# Fitting a minibinder to a strand and helix of an IclR effector domain

The site on this target, an IclR-ED domain-containing protein from an unclassified Streptomyces, posed a mixed chemical problem. Its strand and helical surfaces were largely nonpolar, yet arginines and aspartates lay among them. A binder had to cover the hydrocarbon while leaving charges and backbone polar groups with partners or access to water.

Target sequence: MSIPVGSRFPAYATAMGRVLLSGLDEDAFRAYLERVDLQPLTGHTVRDIEQLRAIITAAREERHCVADRELNQSLRAVAVPVHDRSGVPIAAADIAAGTGTRTLDELRAMVPHLRQCATGIETDLRLVSGP

Starting binder, 94 residues: MSDDARIIFLRFFRHLLETVPPGETVNLAFHPTNERIRSLFEEVALSLSDPEDPEERPSFSEPGFFLEPDPYPEDDDDPDDYVYVFQARVRPDA

In silico complex, binder last:
């Protein structure tokens, strides 16, 4: 069976989701943290709301996020934001790799590549969009 | 969301091919409430499919390395709980 385009994943357990959550305003972010159910998808999945708050806050400041075996025991990923003109993340670009294929440090080393991609997209948005 | 969303998705794969090492699996994710971006990305992904085999779409699948998409579907009451993911693999050189 082929994997459908546009698959849906929980935001709290993915690098991409954490990057997008970092774009929520304070009221929306607080509301999300108050209602989210941190299902343990693996033994590595974040279980502590305050830990998740810290991860997402750091992702906002650092403009990238890693996730290590939190969605799947064999999966690592790194994600960076793509921002609109207002500086809000509207999308996230990520690289995913098997834990036997890439270390976390190797994934972090790919952040400049992802940022080049994101910057290219952001630049094109500014050149094409109107007000 | 004007033509900007279409430009983002058409250029996503171009920027990937130019910046990410060959053989890597890459994703573009966005909030589920952005239905226009989702529909546009699906159109772009279909346009990249092999016309001789329309079921051979860009995909990330390697057994043992990826999550099953949407393993726990449920009625969503808040769009911030999920991201929609579109995946492509940067073709290996050689």
């Amino acid at each position: 069976m082929s994997i459908p385009v546009g698959s849906r994943f929980p935001a709290y357990a993915t690098a991409m989701g954490r990057v997008l959550l970092s774009g929520l305003d304070e009221d929306a972010f607080r509301a999300y943290l108050e209602r989210v159910d941190l299902q343990p998808l693996t033994g590595h999945t974040v279980r502590d709301i305050e830990q998740l708050r810290a991860i997402i806050t750091a992702a906002r400041e650092e403009r990238h996020c890693v996730a290590d075996r939190e969605l799947n025991q064999s999966l690592r990923a790194v994600a960076v934001p793509v921002h609109d003109r207002s500086g809000v993340p509207i999308a996230a670009a990520d690289i995913a790799a098997g834990t036997g294929t890439r270390t976390l440090d190797e994934l972090r080393a790919m952040v400049p590549h992802l940022r080049q991609c994101a910057t290219g997209i952001e630049t094109d948005l500014r050149l094409v969009s109107g007000p | 969301m004007s033509d900007d969303a279409r430009i983002i998705f058409l250029r996503f794969f171009r920027h990937l091919l130019e910046t990410v090492p060959p053989g890597e699996t890459v994703n573009l994710a966005f909030h589920p409430t952005n239905e226009r971006i989702r529909s546009l990305f699906e159109e772009v992904a279909l346009s990249l499919s092999d016309p001789e085999d329309p079921e051979e779409r860009p995909s990330f699948s390697e057994p043992g390395f990826f999550l099953e998409p949407d393993p726990y579907p449920e009625d969503d009451d808040d769009p911030d709980d999920y991201v929609y993911v579109f995946q492509a693999r940067v073709r290996p050189d050689a």

All structures and outcomes described here were predicted by a model and have not been verified by experiment. Each round edited the best binder so far, called the reference, and was compared with it.

## Round 1: D4→R

Binder D4, in the first helix, had no steady target contact. The predicted affinity with D4→R roughly equalled that of the reference, and the edit was set aside. Arginine only grazed target L127 and V128, which offered no partner for its charge.

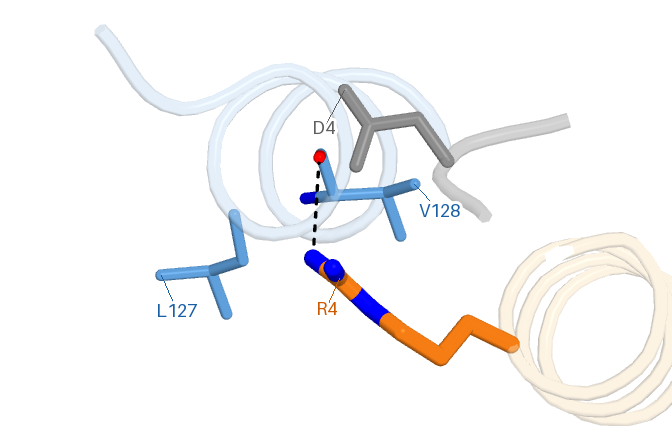
D4→R beside target L127 and V128, with the old binder laid onto the new pose; close-ups show old side chains in gray, new ones in orange and target residues in blue. These views use one predicted model apiece and draw its polar contacts as dashes; the text counts only contacts that most of the models share.

## Round 2: E43→R

Binder E43, in the second helix, also lacked a steady contact. Modelling E43→R suggested essentially unchanged binding, so the reference stood. Arginine found no partner either, which probably made the charge reversal immaterial.

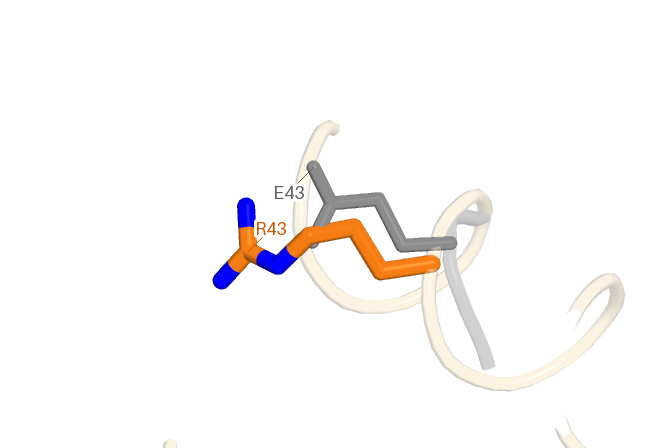
E43→R, with no target residue close enough to draw.

## Round 3: I8→T

Binder I8, in the first helix, had no stable hold on the target. With I8→T, predicted binding was about the same, and isoleucine stayed. The smaller, more polar threonine rested against target V128, apparently too modest a contact to matter.

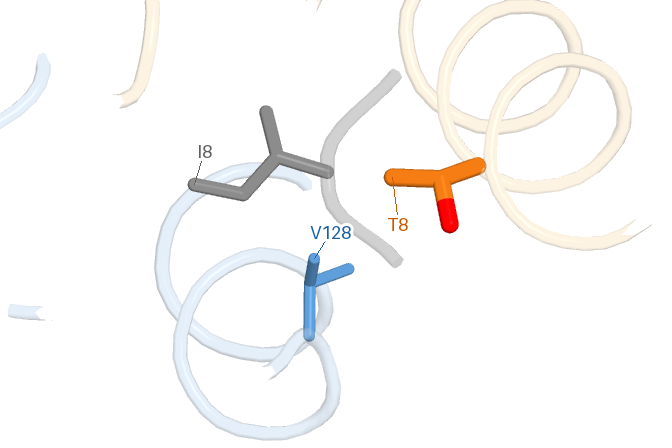
I8→T beside target V128, with the old binder laid onto the new pose.

## Round 4: T19→Q and E24→D

Binder T19, in the first helix, lay against target Q116, while E24, in the following loop, touched target I95 and M110 and formed a salt bridge with R102. Together, T19→Q and E24→D strengthened predicted binding and gave a new reference.

Q19 brushed target R102, M110 and H113. The shorter D24 kept the salt bridge and lay against target A97. Binder F12 and L16 gained packing on target C117 and L114, respectively. Better seating of the helix may explain the gain, though neither edit could be credited alone.

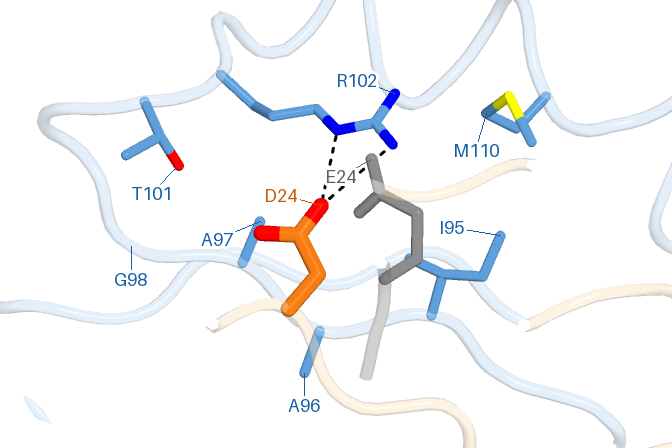
E24→D among target I95, A97, R102, M110 and their neighbours.

## Round 5: P71→F

Binder P71, in a long loop, barely reached target G6. The affinity computed for P71→F matched that of the reference, which was retained. The phenyl ring made no steady contact, so its added nonpolar surface apparently went unused.

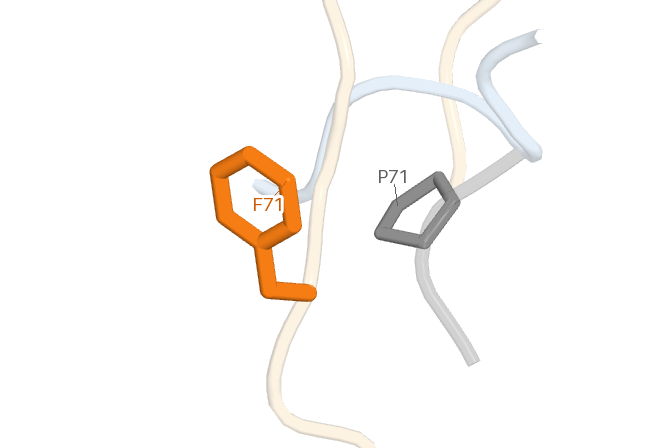
P71→F, with the old binder laid onto the new pose and no target residue close enough to draw.

## Round 6: L28→Q and F65→Y

Binder L28, in the first strand, packed against target A93 and I121; F65, in the third, had no steady contact. Modelling L28→Q with F65→Y suggested poorer binding, and both were discarded.

Q28 merely grazed target M16 and A92, while Y65 stayed off the interface. A polar amide plausibly suited this nonpolar patch less than leucine did, although an effect of Y65 on the binder's fold could not be excluded.

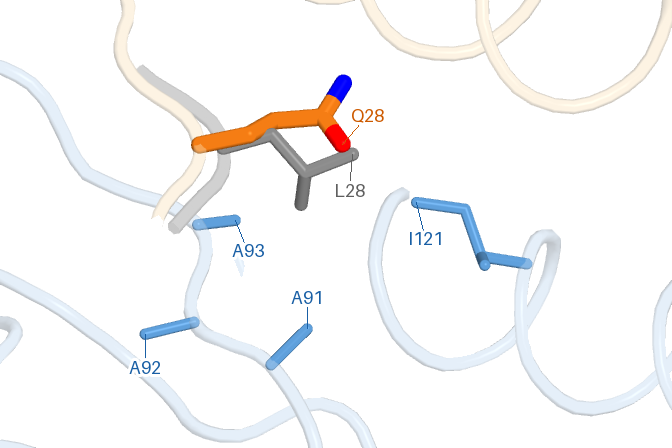
L28→Q beside target A91, A92, A93 and I121.

## Round 7: V85→P

Binder V85, in the long loop, touched target F9 and M16 and made a backbone hydrogen bond with S7. With V85→P, predicted binding improved, and the edit entered the reference.

Proline, which has no backbone NH, lost that hydrogen bond but kept both nonpolar contacts. Binder V83 also gained target M16 while giving up L20. The ring may have held the loop in a shape suited to this surface.

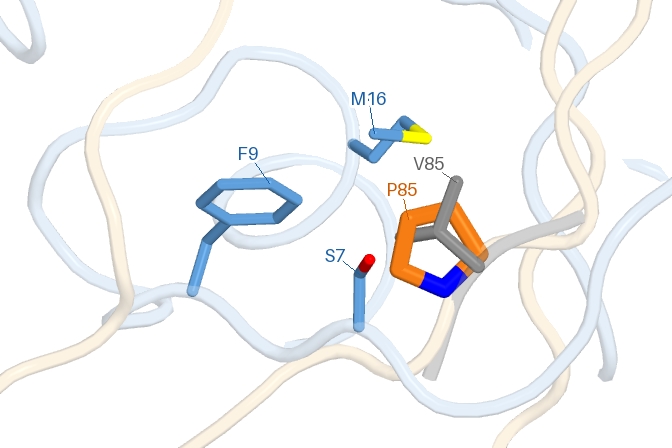
V85→P beside target S7, F9 and M16.

## Round 8: S39→R

Binder S39, in the second helix, had no lasting target contact. S39→R left predicted binding much as it was and was not kept. Even the long arginine side chain found no steady partner from this position.

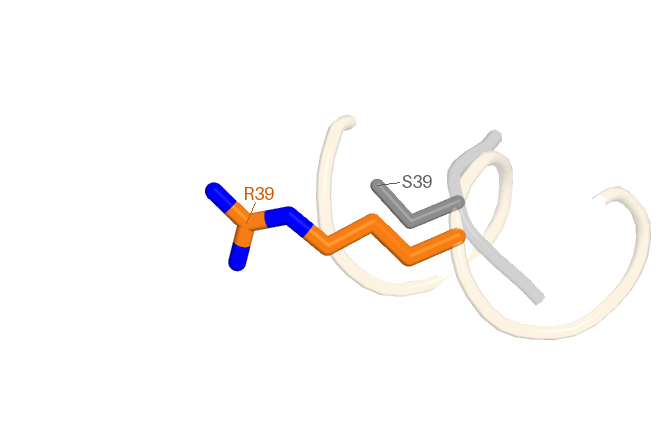
S39→R, with no target residue close enough to draw.

## Round 9: N27→R

Binder N27, in the first strand, packed on target M16 and D94 and hydrogen-bonded to D94 through both backbone and side chain. The predicted affinity with N27→R was level with the reference, so asparagine remained.

Arginine preserved the packing and backbone bond and formed a salt bridge with target D94. The cost of stripping water from both charges may have cancelled any advantage over a neutral hydrogen bond.

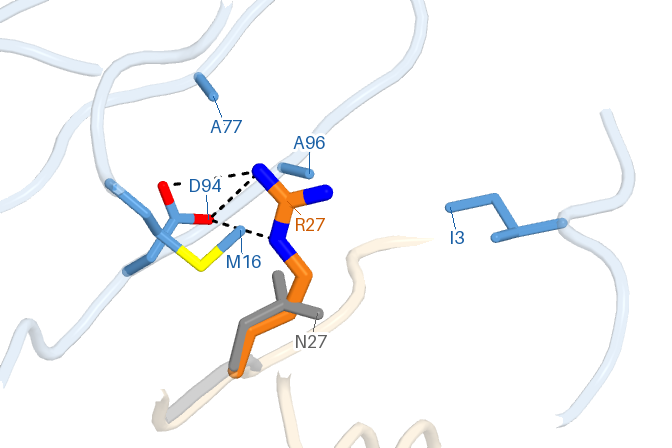
N27→R near target M16, D94 and A96.

## Round 10: D80→P

Binder D80, in the long loop, rested on target L24. Modelling D80→P pointed to weaker binding, and the edit was dropped.

Proline touched target L21 as well as L24, but binder D78 lost its packing on target R35, and V83 lost M16. Restricting the backbone here may have displaced neighbouring residues, outweighing the local gain.

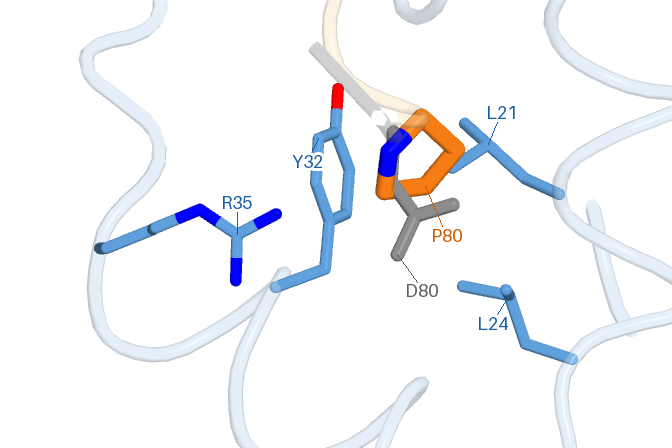
D80→P among target L21, L24, Y32 and R35.

## Round 11: R91→Y

Binder R91, near the C-terminus, had no steady contact. Predicted binding was largely unaffected by R91→Y, and the reference stood. Tyrosine likewise stayed clear of the target, consistent with a position outside the interface.

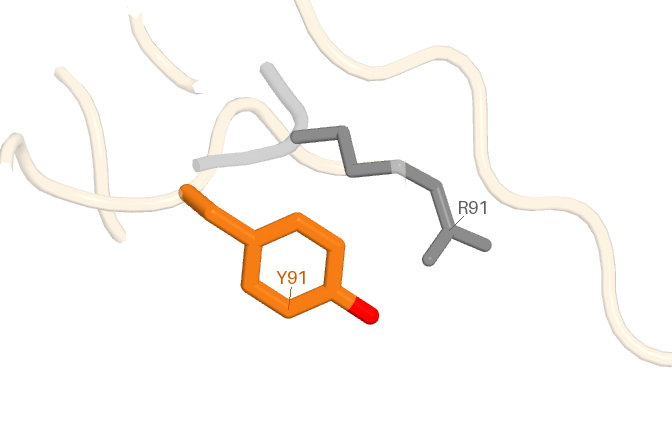
R91→Y, with the old binder laid onto the new pose and no target residue close enough to draw.

## Round 12: F12→R and N27→R

Binder F12, in the first helix, packed on target C117 and I121, while N27 engaged target M16 and D94. Combining F12→R with N27→R weakened predicted binding, and neither was kept.

R27 again paired with target D94. R12 left the phenylalanine's partners, forming a salt bridge with target D124 and a hydrogen bond to the backbone of G120. Since N27→R alone had been neutral, lost nonpolar packing at position 12 was the likelier cause.

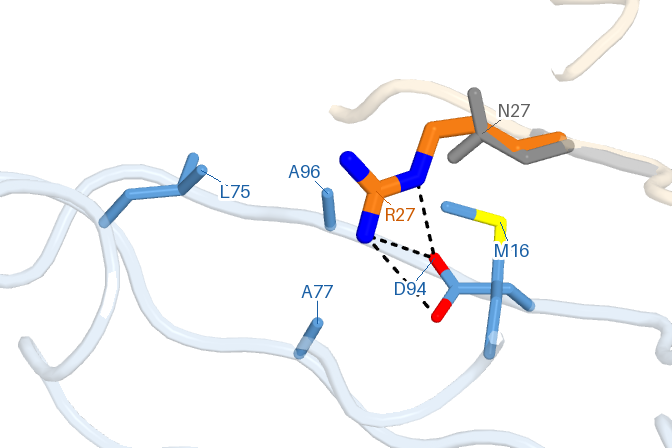
N27→R near target M16, D94 and A96.

## Round 13: P69→A

Binder P69, at the start of the long loop, had no steady contact. The affinity predicted for P69→A exceeded that of the reference, and the edit was adopted.

Alanine made no contact either. Elsewhere, binder I8 gained target I121 and V128, and L16 gained target I95, while binder F30, N34 and F41 lost packing. A freer backbone may have let the binder settle differently, but local contacts did not explain the gain.

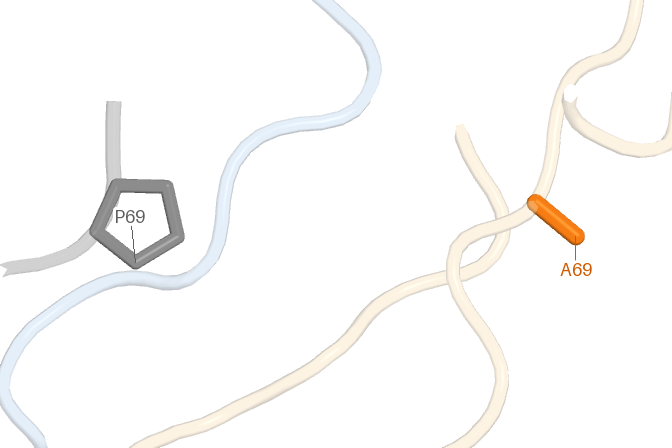
P69→A, with the old binder laid onto the new pose and no target residue close enough to draw.

## Round 14: F12→L

Binder F12 now spanned target A93, C117 and I121, bridging strand and helix. Modelling F12→L indicated poorer binding, so phenylalanine stayed.

Leucine held target C117 and I121 but no longer reached A93. Nonpolar character alone seemed insufficient, and the size and flat shape of the ring probably mattered too.

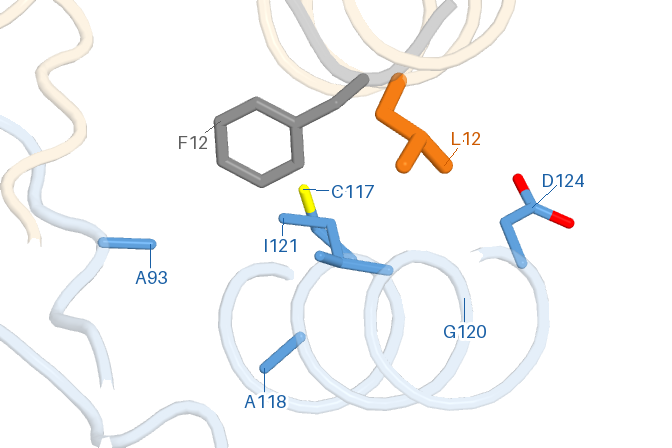
F12→L among target A93, C117, I121 and their neighbours.

## Round 15: H31→N

Binder H31, just beyond the first strand, touched target L20, L24 and I90 and made a backbone hydrogen bond with I90. With H31→N, predicted binding improved, giving a new reference.

Asparagine kept both interactions with target I90 but left the leucines. Binder D81 gained target Y32, and D76 replaced D77 as the salt-bridge partner of target R8. The smaller side chain may have eased crowding, though the contacts did not establish this.

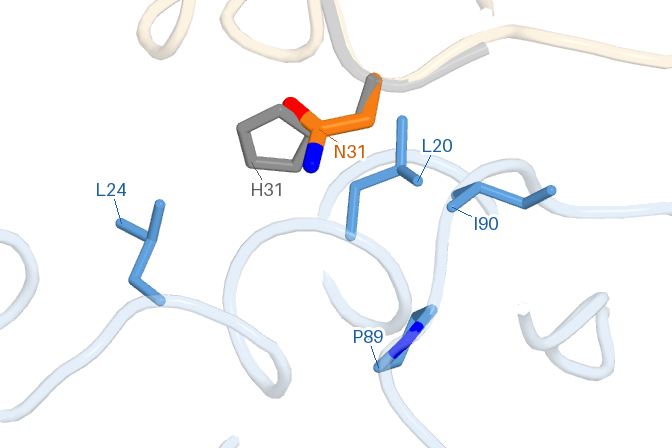
H31→N beside target L20, L24, P89 and I90.

## Round 16: D24→Y and T25→V

Binder D24 touched target I95 and A97 and paired with R102, while T25, in the first strand, made a backbone hydrogen bond with target A96. D24→Y with T25→V left predicted binding about where it was, and neither was carried forward.

Tyrosine kept the packing and replaced the salt bridge with a hydrogen bond and packing against target R102. Valine preserved the backbone bond and reached target I3. Added packing may have offset the lost charge pair.

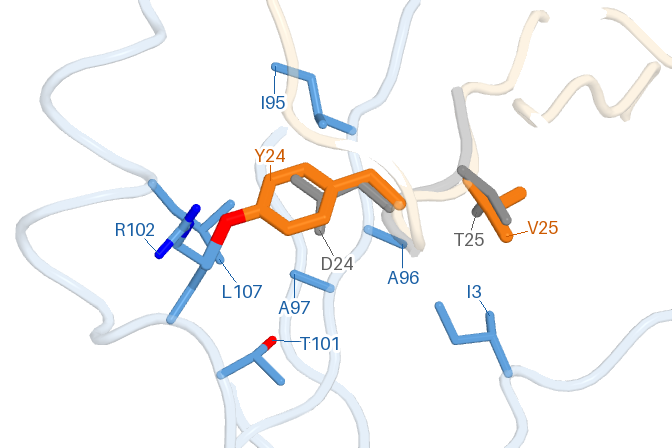
D24→Y and T25→V near target I3, I95, A96, A97 and R102.

## Round 17: D75→R and D78→N

In the binder's acidic long loop, D75 had no steady contact, while D78 packed against target R35 and formed a salt bridge with it. The predicted affinity with D75→R and D78→N surpassed that of the reference, and both were adopted.

R75 found no partner, and N78 kept the packing without the salt bridge. These contacts did not account for the gain. Reduced repulsion among the loop's carboxylates was one possibility, but the two edits were not tested separately.

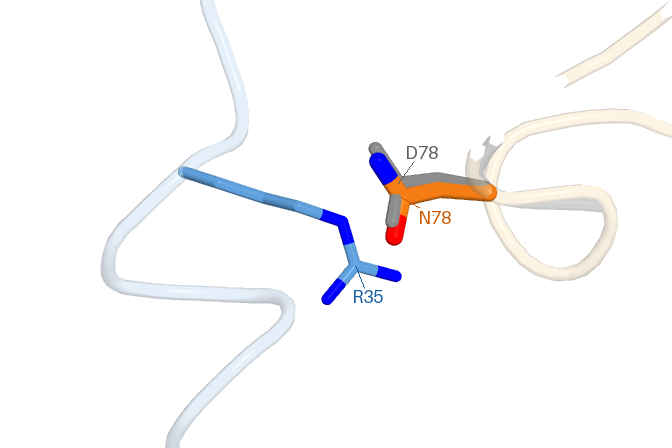
D78→N beside target R35.

## Round 18: F9→I and F12→R

In the first helix, binder F9 skimmed target I121 and L125, and F12 covered target A93, C117 and I121. Modelling F9→I with F12→R suggested far poorer binding, and the reference was retained.

I9 had no steady contact. R12 touched target G120 and I121 and paired with D124, but lost A93 and C117. Binder I8 and H15 also lost packing, suggesting a disturbed helix interface that this round could not assign to either edit.

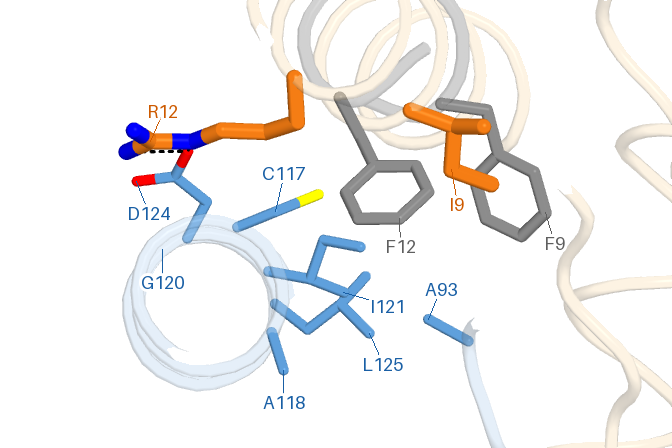
F9→I and F12→R among target A93, C117, I121, D124, L125 and their neighbours.

## Round 19: F12→R

F12→R was made alone, replacing the binder's ring against target A93, C117 and I121. Predicted binding suffered greatly, and the edit was discarded.

Arginine formed a salt bridge with target D124 and a hydrogen bond to the backbone of G120, but again lost A93 and C117. Binder I8, H15 and L16 each lost a packing contact. This edit thus sufficed for a large predicted loss, probably because polar bonds could not replace the ring's nonpolar fit.

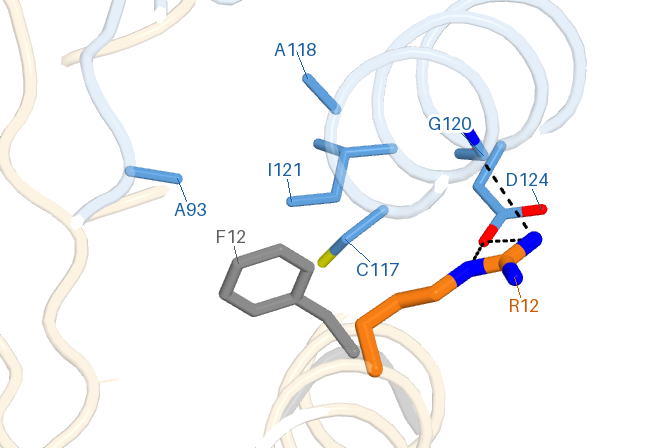
F12→R among target A93, C117, G120, I121 and D124.

## What the target favored

The best design was the reference from round 17, carrying T19→Q, E24→D, H31→N, P69→A, D75→R, D78→N and V85→P. It was predicted to bind far better than the start, with a confidently modelled interface.

Final binder: MSDDARIIFLRFFRHLLEQVPPGDTVNLAFNPTNERIRSLFEEVALSLSDPEDPEERPSFSEPGFFLEADPYPERDDNPDDYVYPFQARVRPDA

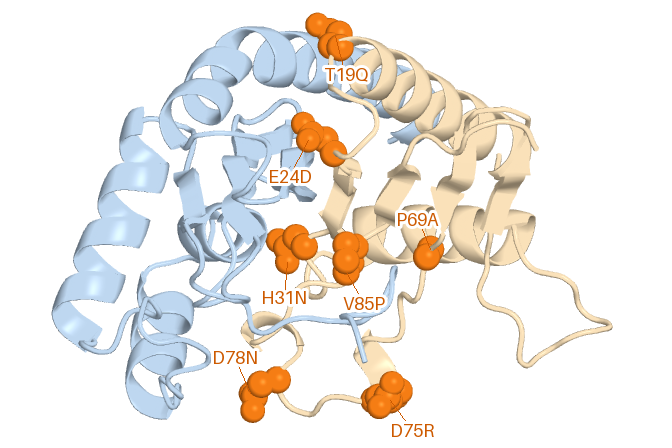
The final complex, with the target in pale blue, the binder in pale orange and side chains differing from the start as orange spheres.

The predictions favored a nonpolar centre, with phenylalanine at binder position 12 bridging target A93, C117 and I121, flanked by I8, L16 and L28. Alongside it, binder positions 25, 27, 29 and 31 paired through their backbones with target A96, D94, A92 and I90. Position 27 accepted asparagine or arginine, while asparagine was preferred to histidine at 31.

In the long loop, the models placed binder V83 and P85 on target F9 and M16, and favored proline over valine at 85 but alanine over proline at 69. Around the edges, binder R11, D24, D76 and D81 paired with target D124, R102, R8 and R35, respectively, although additional salt bridges did not reliably help.

The predictions argued against a smaller or charged side chain at binder position 12, proline at 80 and, less certainly, a polar residue at 28. Larger side chains at positions with little or no target contact, such as 4, 39, 43, 71 and 91, brought no predicted benefit.